Designing a minibinder against a krill chitin-binding protein

An aspartate stands out at this site, carrying a negative charge on a loop beside a patch of hydrophobic side chains. It belongs to the target, a chitin-binding type-2 domain-containing protein from Meganyctiphanes norvegica.

Target sequence: MSRLQTLILVVSFILSDVSGTKDTCDPVCENADTFTADPYDCNSYFYCITPGTPSGPYLCPDGEIFDSTVKPNHDDYKKPCKKDTSPPCKAICETPTCQIVCKNTLDVIVDPMDCHVFYVCVPNENGSLKPHRDECPSDRPNFNGADCTSHEEDCCDVCNPSCVGKDYGETIPDPADCHKYFTCLGDGDNNVPGDCPAGHYDIETNDCAQGLDCINLCDNSTTTAVPITTLAPNNTLWKLESVN

Starting minibinder, 75 residues: MDEEVEEFIKELKEEFGNYPEVSDELLEILKEKLIKFKSKGKKLSSVRIKVRAILKIFIKRGKSEAEKYLEELLK

The binder's third helix meets that aspartate, Asp147, and lies across the target's Leu106, Val108, Phe118 and Val120. All structures and effects on binding here are computed, not measured. Each step makes swaps in the parent sequence, the best binder so far, and is compared with it.

Do E11L and I49R help or harm binding? They are predicted to harm it greatly, and no reliable complex emerges. In the parent, binder Glu11 pairs with target Arg140, while Ile49 nestles against the target's Val108, Phe118, Phe143 and Asp147. Losing a salt bridge and pushing a charge into a mostly oily pocket could both contribute.

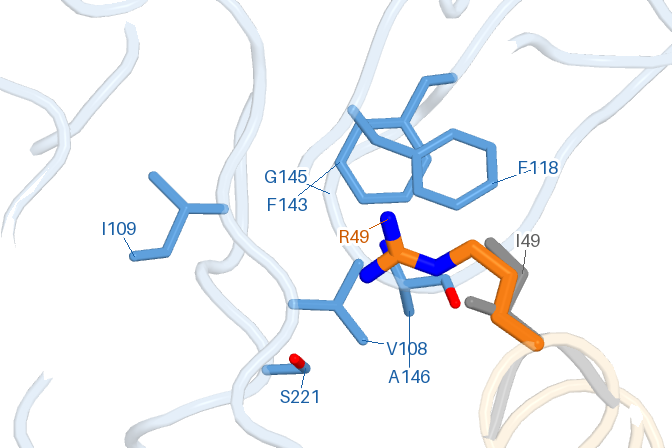
I49R near target Val108, Phe118 and Phe143, with the old side chain gray, the new one orange and target residues blue. These views use one predicted model apiece and draw its polar contacts as dashes; the text goes by what most predictions agree on, which may be fewer bonds.

What is the binding outcome of K50M with R52E? A large predicted reduction, with no dependable placement of the binder. Its Lys50 normally rests on target Leu106 and Val108, and its Arg52 grazes target Asp134, which a glutamate might repel.

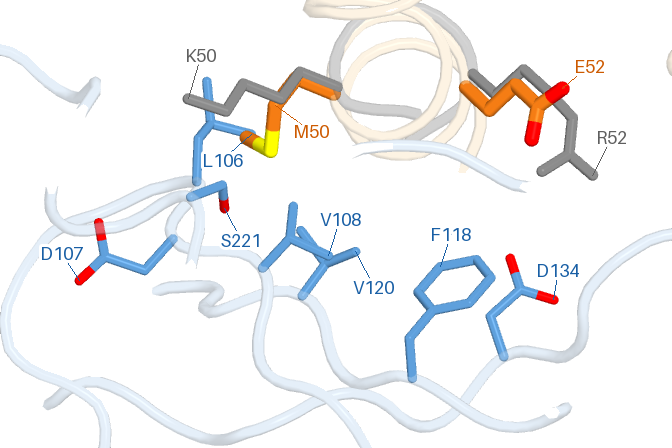
K50M and R52E with target Leu106, Val108 and Asp134.

How do E11M and I54E alter the interaction? The modelled interaction is sharply diminished, and its geometry becomes uncertain. Methionine cannot keep the salt bridge to target Arg140, and glutamate is probably a poor substitute for binder Ile54 against the nonpolar Leu106 of the target.

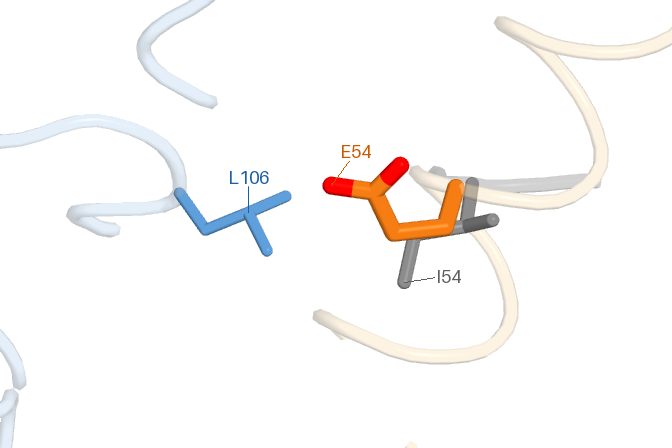
I54E beside target Leu106.

Are K60Q and K68N likely to strengthen binding? Yes, a gain is predicted, and both enter the parent sequence. Neither lysine has a lasting partner, but the binder shifts and its new Gln60 hydrogen-bonds to target Tyr45 and lies against Tyr47 and Tyr58. Binder Asn68 stays unengaged, so an amide among tyrosines is the likelier explanation, though neither swap is tested alone.

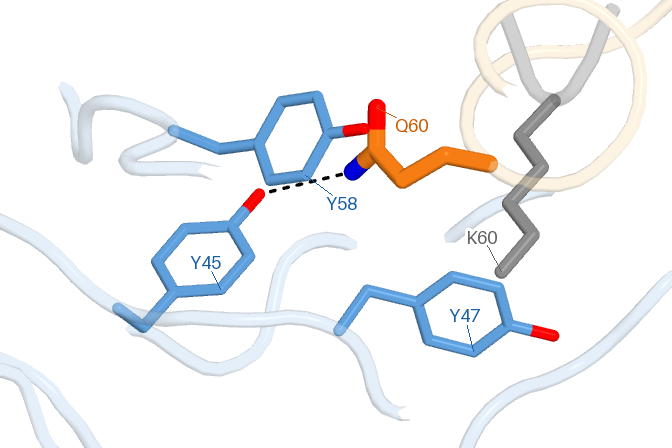
K60Q with target Tyr45, Tyr47 and Tyr58.

Is binding helped or harmed by E21Q and F58L? Harmed, the prediction says. Binder Gln21 keeps glutamate's hydrogen bonds to target His74 and Tyr77 but stops packing against Tyr77, which binder residue 58 only brushes in either form. The binder also moves, taking its Tyr69 off target Thr105. These small losses may add up.

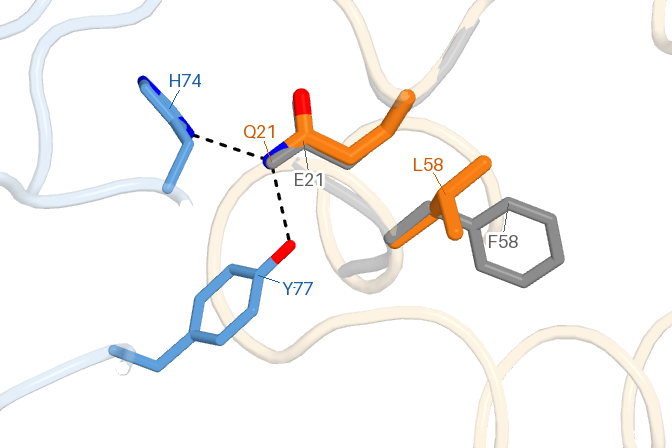
E21Q and F58L with target His74 and Tyr77.

What comes of E21M with R61N? A steep fall in predicted binding. Binder Met21 touches target Tyr77 but lacks glutamate's hydrogen bonds to it and His74. Binder Arg61 bonds to the backbone of target Pro123 and leans on Glu125, whereas the shorter asparagine merely skims Lys79. New contacts in the shifted complex apparently do not compensate.

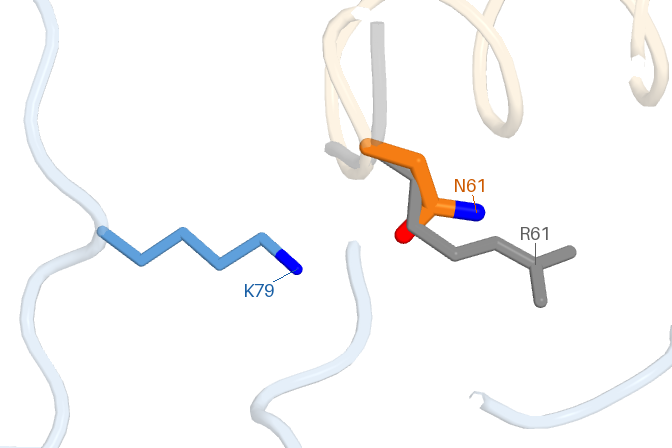
R61N near target Lys79.

How do S45Y and K50A change the interaction? It is computed to be much weaker. The binder's new tyrosine keeps serine's contact with target Asp147 and adds Ala146, but binder Arg48 and Ile49 stop packing against Asp147. Alanine also gives up most of Lys50's contact with target Leu106 and Val108, presumably for want of lysine's long hydrocarbon stem.

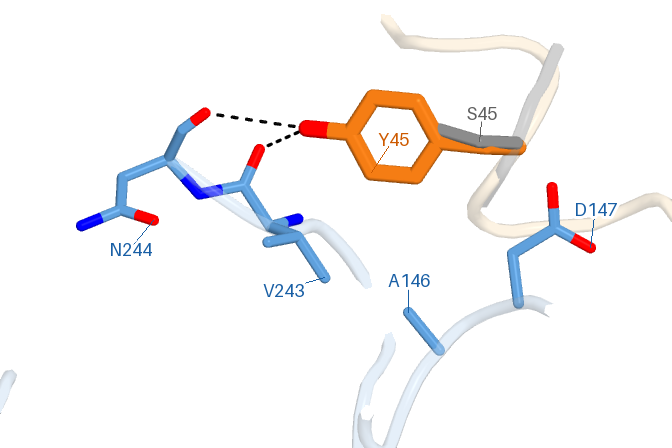
S45Y with target Ala146 and Asp147.

Should R52A and Q60R strengthen binding? No, they are expected to weaken it. In the current parent, binder Arg52 forms a salt bridge with target Asp134, which alanine removes. Binder Arg60 trades glutamine's hydrogen bond and tyrosine packing for glancing contact with target Tyr45 and Tyr77. Either loss could matter.

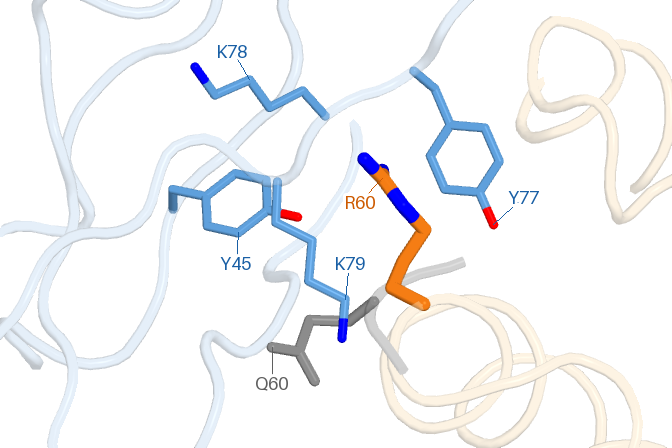
Q60R with target Tyr45 and Tyr77.

Do E11Q and R48K help or hurt? They hurt predicted binding badly. Binder Lys48 keeps arginine's salt bridge to target Asp147 but not its packing there, and binder Ser45 loses that contact too. Neutral Gln11 no longer engages target Arg140, suggesting that conservative swaps can still forfeit useful charge or shape.

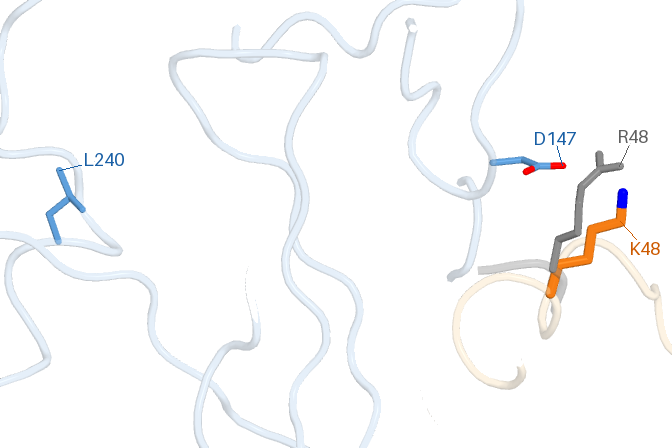
R48K with target Asp147 and Leu240.

What is the outcome of K56R with I57V? A large drop in computed binding. Binder Arg56 retains lysine's salt bridge to target Asp134 and adds a bond to the backbone of Pro54, while valine, like isoleucine, touches target Val122. The binder shifts and its Gln60 loses the bond to target Tyr45, but the contacts hardly explain so large a drop.

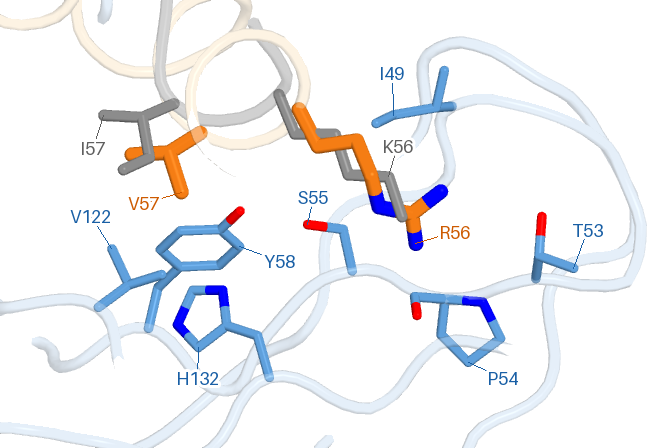
K56R and I57V with target Pro54 and Val122.

How do E15I and R61K affect the interaction? It is greatly diminished in the model, which finds no trustworthy arrangement. The parent's Glu15 scarcely reaches target Thr50, while its Arg61 engages target Pro123 and Glu125. Lysine may fail to mimic arginine's broad hydrogen-bonding tip, though the isoleucine could also be responsible.

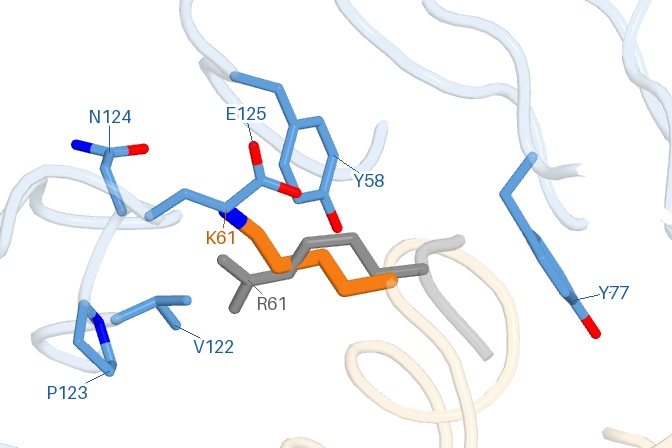
R61K with target Pro123, Asn124 and Glu125.

Are E14K and Y19F likely to tighten binding? Yes, the predicted gain is large, and both join the parent sequence. Binder Tyr19 bonds to the backbones of target Asp33 and Ile49; phenylalanine, lacking the hydroxyl, settles against target Tyr58 and Tyr77 instead. As the binder moves, its Glu15 gains a backbone hydrogen bond to target Tyr58, its Pro20 meets Tyr77 and its Glu21 pairs with Lys79, although its Gln60 leaves Tyr45 and Tyr58. The aromatic cluster plausibly drives the gain, but a role for E14K cannot be excluded, despite no lasting contact there before or after.

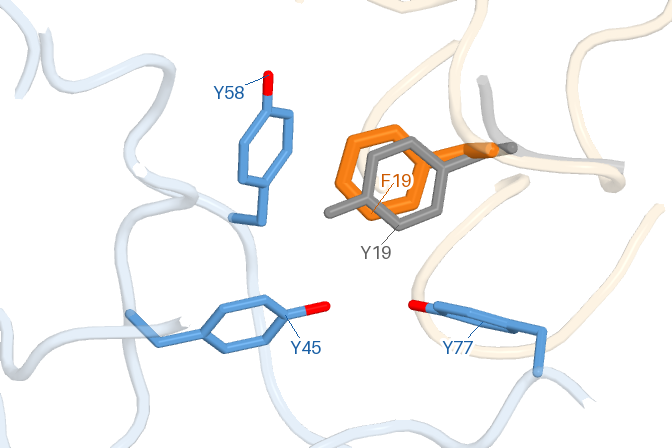
Y19F with target Tyr45, Tyr58 and Tyr77.

Do K50R and I57F help or harm the binder? They harm its predicted binding severely. Binder Arg50 keeps lysine's contacts and adds target Thr224, while residue 57 moves from target Pro123 to Pro57, Leu59, Val120 and Val122. The added bulk may displace the binder, which loses the bond from its Glu15 to Tyr58 and the salt bridge from its Arg52 to Asp134.

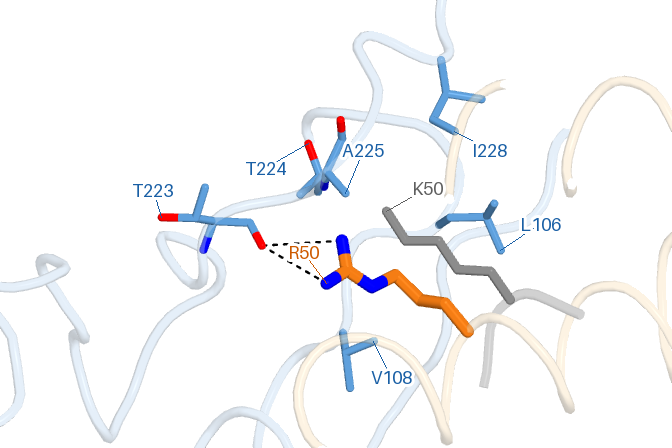
K50R with target Leu106, Val108 and Thr224.

What follows from K43Y and S45D? A major reduction in expected binding. Binder position 43 has no stable partner either way. Binder Ser45 sits against target Asp147, whereas aspartate makes only faint contact, perhaps because the two negative charges repel.

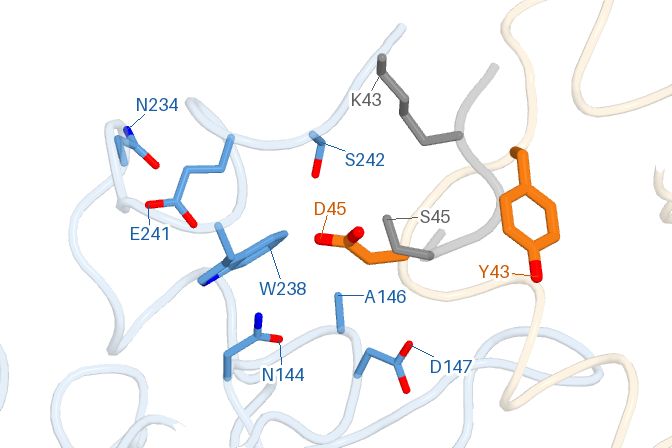
S45D and K43Y with target Ala146 and Asp147.

How do I49V and A53L alter the interaction? They leave it about the same in the prediction, so the parent sequence stays. Binder Val49 holds target Val108 and Phe118 but loses Phe143 and Asp147. Binder Leu53 extends alanine's contact with target Val120 to Leu106, Val122 and His132. Packing gained may offset packing lost.

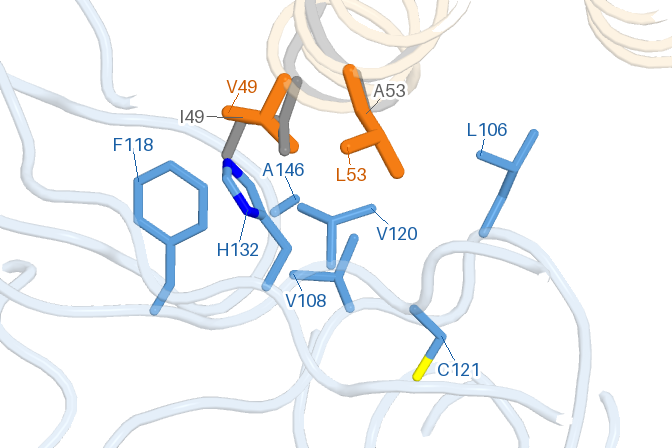
I49V and A53L with target Leu106, Val108, Phe118, Val120 and His132.

Are E21Q and R61Q likely to strengthen binding? No, weaker binding is predicted. Binder Gln21 exchanges the salt bridge with target Lys79 for contact with Tyr77. Binder Gln61 keeps the bond to the backbone of target Pro123 but no longer lies against Glu125. Removing charges that complement the target may be the cost.

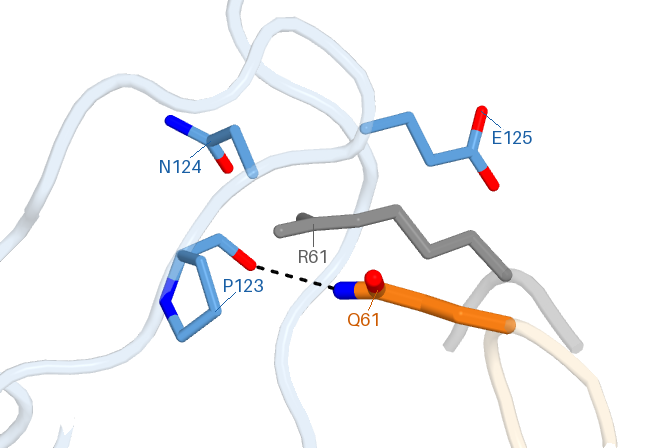
R61Q with target Pro123, Asn124 and Glu125.

The best design overall carries E14K, Y19F, K60Q and K68N. It is predicted to bind far better than the start, through a confidently modelled interface.

Final sequence: MDEEVEEFIKELKKEFGNFPEVSDELLEILKEKLIKFKSKGKKLSSVRIKVRAILKIFIQRGKSEAENYLEELLK

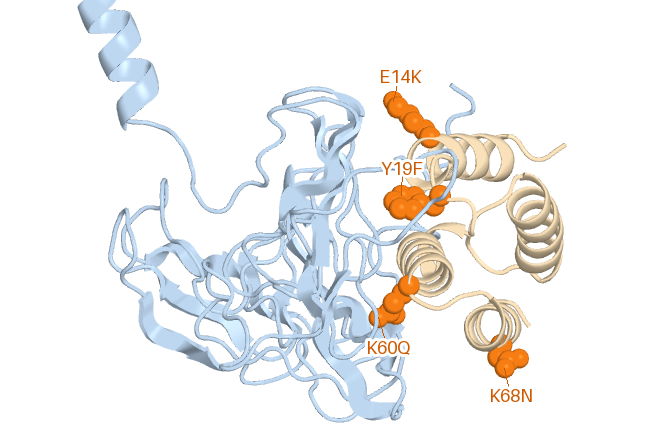
The final complex, with the target pale blue, the binder pale orange and side chains that differ from the start as orange spheres.

The predictions favor a binder whose third helix covers the target's hydrophobic patch with Ile49, Ala53, Ile54, Ile57 and the stem of Lys50, with valine at 49 and leucine at 53 tolerated together. Around this core they favor complementary charges: binder Glu11 with target Arg140, Glu21 with Lys79, Arg48 with Asp147, and Arg52 and Lys56 with Asp134. On the target's tyrosine-rich surface, the preferred binder sets Phe19 against Tyr58 and Tyr77 and a neutral Gln60 against Leu59 and Cys60, while its long Arg61 reaches the target's Pro123 and Glu125.

Because the swaps come in pairs, lessons about single positions remain inferences. Still, the predictions argue against charge at binder positions 49 and 54, an acidic or bulky replacement for Ser45, resizing Lys50 or Ile57, and stripping away the salt bridges at the rim.